The target is bacterial 3-deoxy-D-manno-octulosonate 8-phosphate phosphatase.

Target sequence: MIQNQKIDNLEERLSKIKLVAFDVDGVLTNGEIIYSESGEELKIFNAKDGHGIVMLNHKGFTTAIITARQTPIIDRRAKDLDITHVYQGAKNKLIALQYLMGKHNLDYSEIAYVGDDMPDVCILERVGLAFCPNDAAEEVKKICHFISSKEGGKGAVREISDFILSGIKDKTLV

Starting minibinder: MRRLTRRRLARLLRELREEQKNGSVVSSSMTPAERRNPRGSVLRHILRREYPGDPRAERVRARLRRQ

Folding the sequences together gives this model.
């Protein structure tokens, strides 16, 4: 994990996080678009990333997906991982996030977001903790608090999940 | 203090119409009642969060609750 910005009192910031939200393409996947000859769309997910999300849920975090894509594949993956909030077809991802915040009485300081490209910038510049994979767009890397040492769909989400979880473990060592 | 001007409200309404065309105003966590008016539900929650105490936002939210 690469710290891209200085953060005063990281432990306190981590302690405020209640919701972790993710883009899909380029975050949970490597960003490749795969079509079969019959016109089926395929996505490749990483099992280690999936386990990271499961652990977040088990430790009481709420998890969400906000994606510009619209496909049953994402609903299937979210169900497998117990991801509660799924927003597909999001042209302006901030609208989806602000709805979620209003519905669940969340502040930006209580949100961690993982994004990789320009459509994610509107969220990344506002949330309490902003993360991206190692292969994210350069503009995204410049504004994130932390950059994973792993690429999208290749363990970045697992590393970020473990990092967020490490803030809880420190508190429970009383 | 952030205010909900007529211009900001008009822009928000346009953005919500575009998002509804793409299906993104419907969330997996919406109740059946919310799904009957997903754009109205999204607007109400956004106004509650982004414009707390704003008189225009309160009037719009009140109208949406009666629908």
């Amino acid at each position: 994990m690469i710290q891209n910005q200085k953060i005063d009192n990281l432990e306190e910031r981590l302690s405020k996080i209640k919701l972790v939200a993710f883009d899909v393409d380029g975050v949970l996947t490597n960003g490749e678009i795969i079509y079969s000859e019959s016109g089926e769309e395929l996505k490749i997910f990483n099992a280690k990333d999936g386990h990271g999300i499961v652990m977040l849920n088990h430790k009481g975090f709420t998890t969400a997906i906000i994606t510009a894509r619209q496909t049953p594949i994402i609903d299937r993956r979210a169900k497998d991982l117990d991801i509660t909030h799924v927003y597909q077809g999001a042209k302006n991802k901030l609208i989806a996030l602000q709805y979620l915040m209003g519905k669940h009485n969340l502040d930006y300081s209580e949100i961690a977001y993982v994004g990789d490209d320009m459509p994610d910038v509107c969220i990344l510049e506002r949330v309490g903790l902003a993360f991206c994979p190692n292969d994210a767009a350069e503009e995204v890397k410049k504004i994130c608090h932390f950059i994973s040492s792993k690429e999208g769909g290749k363990g970045a989400v697992r590393e970020i999940s473990d990092f967020i979880l490490s803030g809880i473990k420190d508190k429970t060592l009383v | 203090m952030r205010r909900l001007t007529r211009r900001r409200l008009a822009r928000l309404l346009r953005e919500l119409r575009e998002e509804q065309k793409n299906g993104s105003v419907v969330s997996s966590s919406m109740t059946p009642a919310e799904r009957r008016n997903p754009r109205g539900s999204v607007l109400r929650h956004i106004l509650r969060r982004e414009y707390p105490g704003d008189p225009r936002a309160e009037r719009v939210r009140a109208r949406l609750r009666r629908q």

All structures here were computed, and every effect on binding is a prediction drawn from them, not a measurement.

The first mutant combined S to D at position 29 with E to M at position 50, and was predicted to be beneficial. In a binder loop, D29 kept serine's hydrogen bonds to target H85 and K103, added one to H104, and packed against H85 and K103. On helix 3, M50 lay against target Q98, as glutamate had, and also reached M101. An acid near histidine and lysine is plausible chemistry, as is a pair of methionines, but neither swap was tested alone. Both entered the baseline.

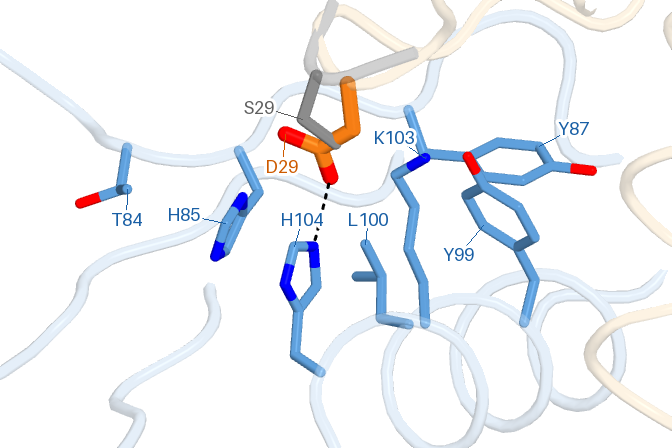
S to D at position 29, with the old side chain gray, the new one orange and target residues, including H85, K103 and H104, blue. Only one of the repeated predictions is pictured each time, with dashes for its possible hydrogen bonds; the text follows the consensus of the predictions, so the two can differ.

S to G at position 24 with R to A at position 49 was also predicted to be beneficial. Loop position 24 only grazed the target before and after. On helix 3, A49 still touched target M101 but gave up arginine's contact with G102, hydrogen bond to the L106 backbone and salt bridge to D107. Meanwhile, binder E19 gained packing against target A90 and I95, and binder N22 bonded to the target's G89 backbone. A more flexible loop may have let helix 1 settle differently. Both swaps were carried forward.

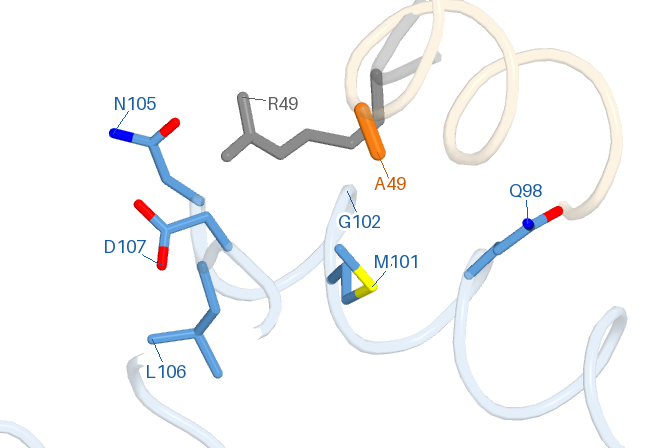
R to A at position 49, beside target M101, G102, L106 and D107.

G to N at position 24 was predicted to be deleterious. Asparagine made no firm contact, and hydrogen bonds from binder E19 and V25 to target Y87 disappeared, along with the bond from binder N22 to target G89. This suggested that glycine mattered through the shape of the loop, and G24 stayed.

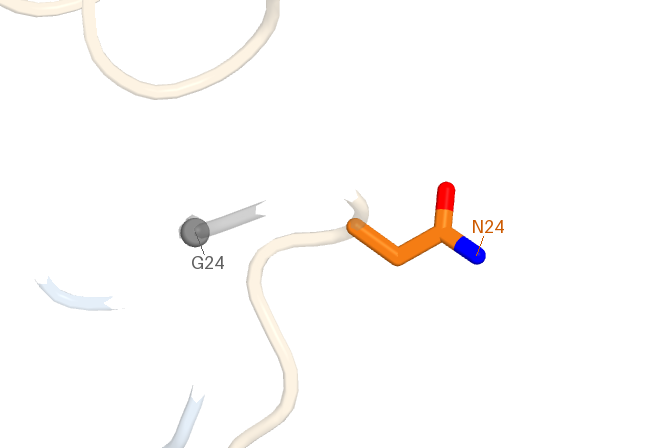
G to N at position 24, with the old binder laid onto the new pose and no target residue near enough to draw.

For E to L at position 19, the prediction was strongly deleterious. From helix 1, glutamate had hydrogen-bonded to target Y87 and the backbone of K91 and N92, while resting against A90, K91 and I95. Leucine retained only the A90 contact. A hydrocarbon side chain cannot accept hydrogen bonds, which probably explained much of the loss. The baseline kept E19.

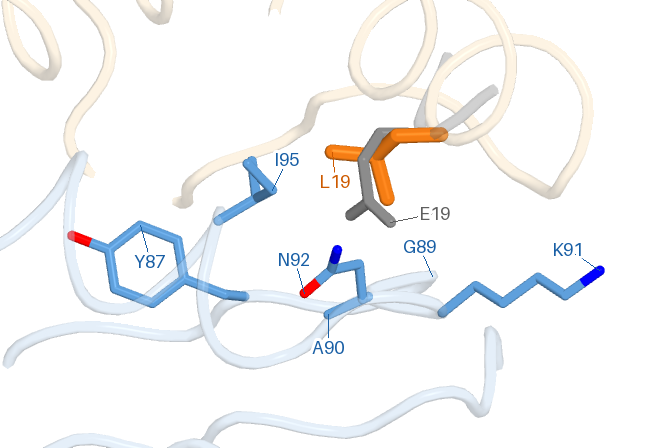
E to L at position 19, near target Y87, A90, K91, N92 and I95.

The next mutant, D to T at position 29 with E to I at position 34, was predicted to be strongly deleterious. In the baseline, D29 hydrogen-bonded to target H85 and Y99, and both D29 and E34, on helix 2, formed salt bridges with target K103. T29 only brushed the surface, and I34 had no lasting contact. Removing both acidic partners of one lysine was a likely cause, though each swap's share remained unknown. Neither was kept.

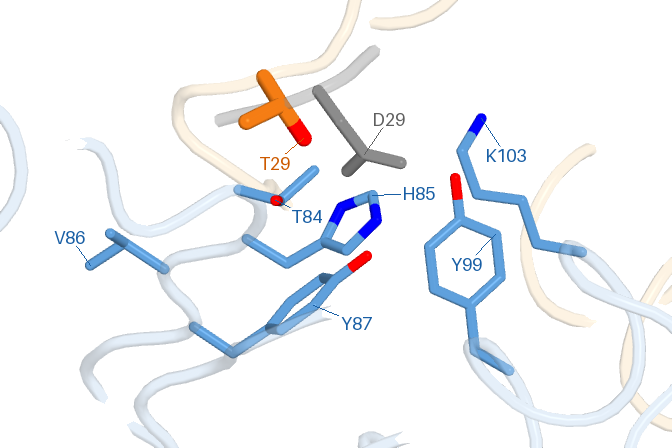
D to T at position 29, with target H85, Y99 and K103.

M to Y at position 50 was predicted to be strongly deleterious as well. Tyrosine preserved the contact with target Q98, reached M101 and Y108, and hydrogen-bonded to Y108, while binder A49 lost touch with target M101. These contacts did not explain so large a penalty, a reminder that added contacts need not improve a design. M50 remained.

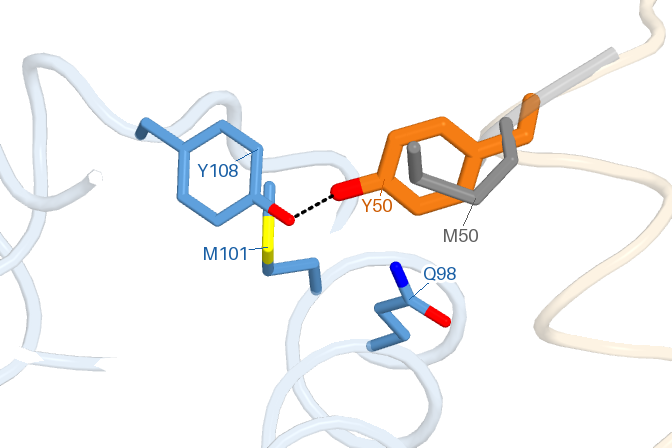
M to Y at position 50, beside target Q98, M101 and Y108.

Pairing N to R at position 22 with S to N at position 27 was predicted to be deleterious. On helix 1, R22 lost asparagine's bond to the target's G89 backbone and brought a positive charge close to target K91. In the loop, N27 added packing against target Y87 and a hydrogen bond to Y99. Charge repulsion and lost hydrogen bonds may have outweighed those gains, and the baseline stood.

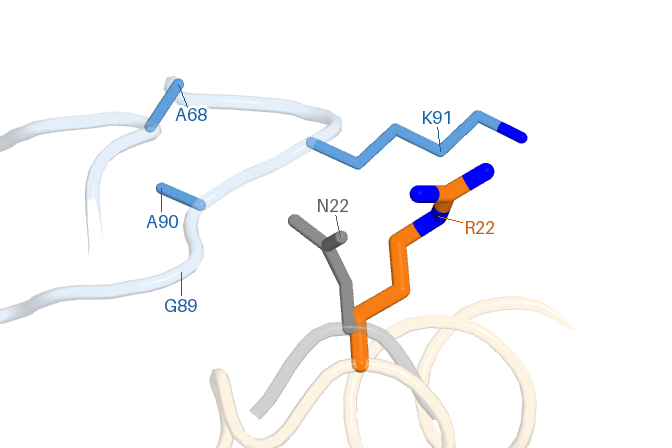
N to R at position 22, near target G89, A90 and K91.

N to L at position 22 together with S to A at position 28 gave another deleterious prediction. Leucine still lay against target K91 but, like arginine, made no bond to G89. In the loop, S28 had held the backbone of target V86 through both its own backbone and its hydroxyl, whereas A28 scarcely met it. Each swap thus removed hydrogen bonding to the target's main chain, a plausible reason for the decline. Both were dropped.

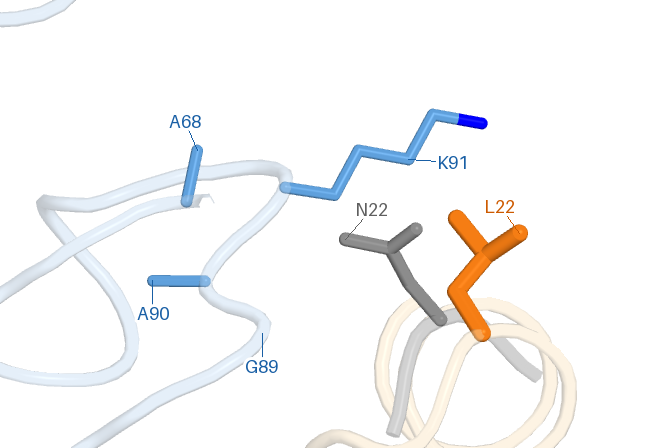
N to L at position 22, with target G89, A90 and K91.

G to A at position 24 was predicted to be deleterious. Alanine only skimmed target Q70 and Q88, while binder V25 lost its backbone bond to target Y87 and binder D29 lost its salt bridge to target K103. As with asparagine, the damage appeared elsewhere, consistent with a loop conformation that glycine adopts most easily. G24 was retained.

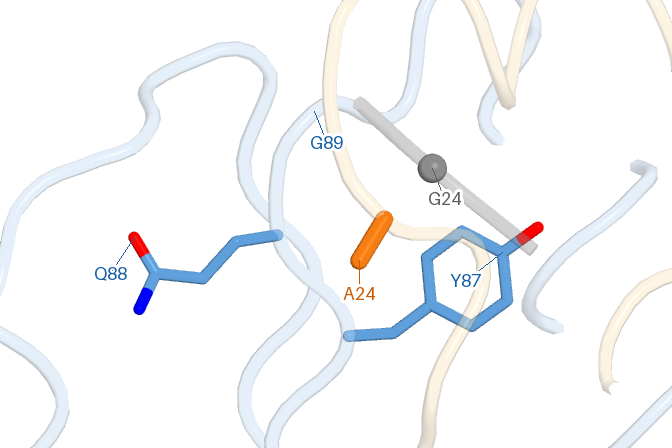
G to A at position 24, beside target Y87, Q88 and G89.

A mutant carrying S to W at position 27 and I to Y at position 46 was predicted to be strongly deleterious. Serine had touched target Y99, and tryptophan spread further across H85, V86, Y87, A96 and L100. On helix 3, Y46 kept isoleucine's contact with target Q98 but lost I95, which binder E19 also released. The two large rings may have disturbed how the binder sat, but their effects could not be separated. The baseline was unchanged.

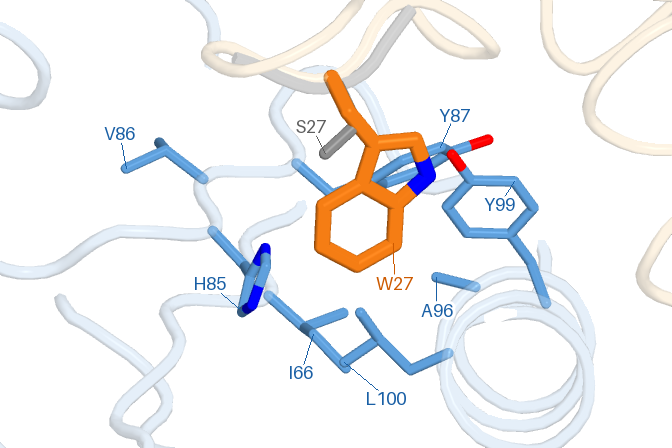
S to W at position 27, among target H85, V86, Y87, A96, Y99 and L100.

E to D at position 18 was predicted to be neutral. Either acid on helix 1 made only glancing contact with target K91, so shortening the side chain while keeping its charge apparently mattered little. E18 stayed in the baseline.

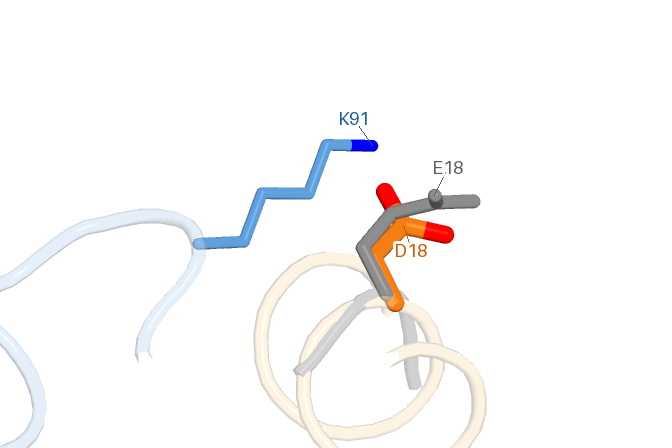
E to D at position 18, next to target K91.

With E to R at position 15 and G to E at position 23, the predicted effect was strongly deleterious. On helix 1, R15 leaned against target I95, which glutamate had only grazed, while loop residue E23 lost glycine's faint contacts. Binder E19 let go of target Y87 and A90, and binder N22 lost its bond to target G89. Disruption of this neighboring network may have been the cost. Neither swap was adopted.

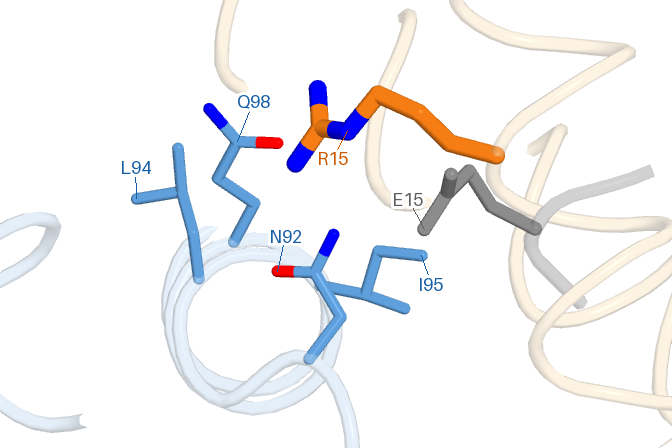
E to R at position 15, near target N92, L94, I95 and Q98.

I to A at position 46 plus R to K at position 48, both on helix 3, was predicted to be neutral. A46 kept target Q98 but lost I95, which binder L12 now touched. K48 traded arginine's bond to the target's G102 backbone for packing there and a hydrogen bond to N105. Gains and losses may have balanced, and the baseline kept I46 and R48.

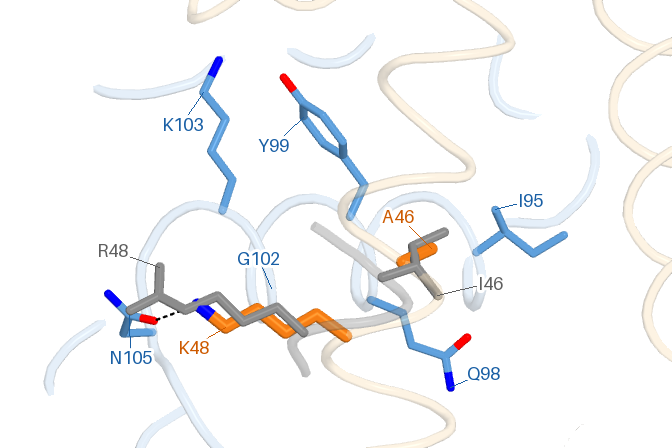
I to A at position 46 and R to K at position 48, with target I95, Q98, G102 and N105.

E to A at position 19 with M to I at position 30 was predicted to be strongly deleterious. Alanine held none of glutamate's contacts, and loop residue I30 hardly reached target Y99, where methionine had rested. The earlier leucine mutant suggested that losing E19 could suffice, although I30 may have contributed. Both swaps were discarded.

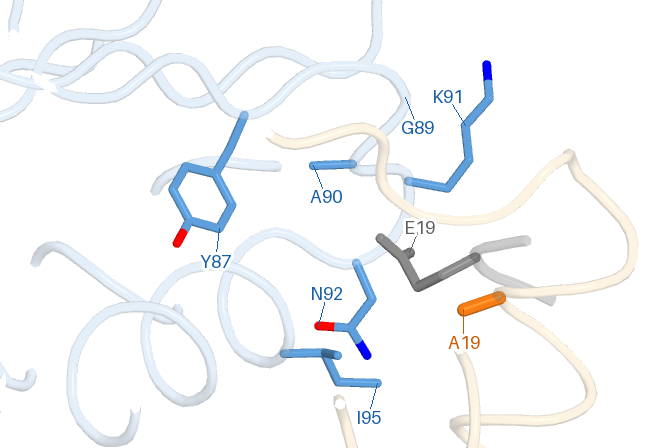
E to A at position 19, beside target Y87, A90, K91, N92 and I95.

H to F at position 45 was predicted to be beneficial. On helix 3, both rings lay against target Y99, G102 and K103. Binder D29 lost its salt bridge to target K103 but gained packing against Y99 and a hydrogen bond to H104. The less polar phenylalanine may have better suited a surface formed by a tyrosine, a glycine and the hydrocarbon part of a lysine. F45 joined the baseline.

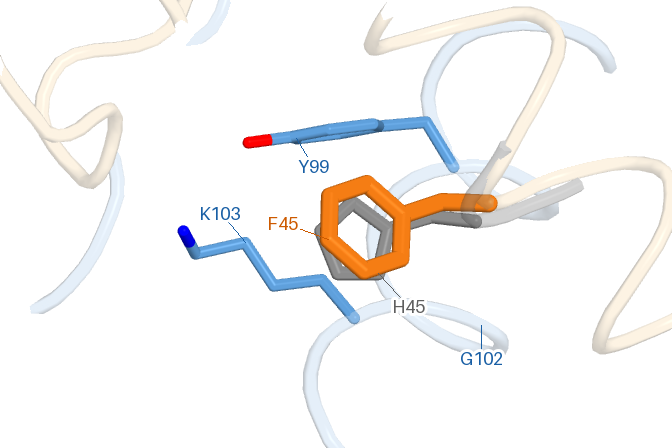
H to F at position 45, against target Y99, G102 and K103.

That mutant was the best design overall, carrying G24, D29, F45, A49 and M50. Together these swaps were predicted to be strongly beneficial relative to the start, and the interface was modeled with confidence.

Final minibinder: MRRLTRRRLARLLRELREEQKNGGVVSSDMTPAERRNPRGSVLRFILRAMYPGDPRAERVRARLRRQ

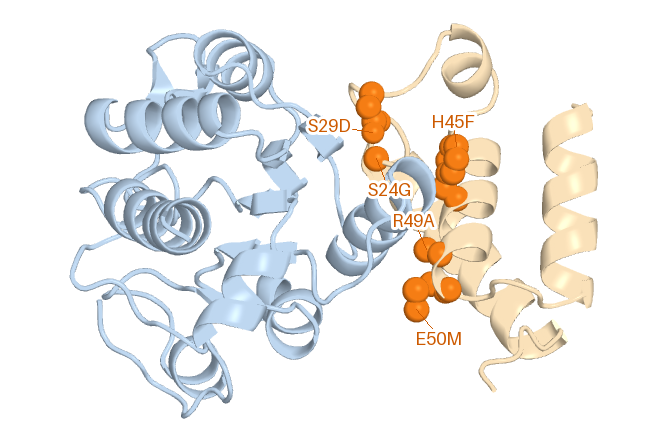
The final complex, with the target pale blue, the binder pale orange and side chains that differ from the start as orange spheres.

Against this target, the predictions favored a binder that hydrogen-bonded to exposed backbone. Glutamate at binder position 19, facing target Y87, K91 and N92, was the clearest requirement. Paired swaps gave less direct support to asparagine at 22 for target G89, serine at 28 for target V86, and acids at 29 and 34 around target K103. Glycine was preferred at loop position 24. On helix 3, the predictions favored phenylalanine at 45 against target Y99, with alanine at 49 and methionine at 50 accompanying gains, though neither was introduced alone. Position 18, and positions 46 and 48 together, tolerated the swaps tried.

The changes to avoid, on these predictions, were a nonpolar residue at 19, a side chain at 24 and tyrosine at 50. Also disfavored, though only in paired swaps, were removing both acids near target K103, arginine at 15 or 22, glutamate at 23, and large aromatic rings at 27 and 46.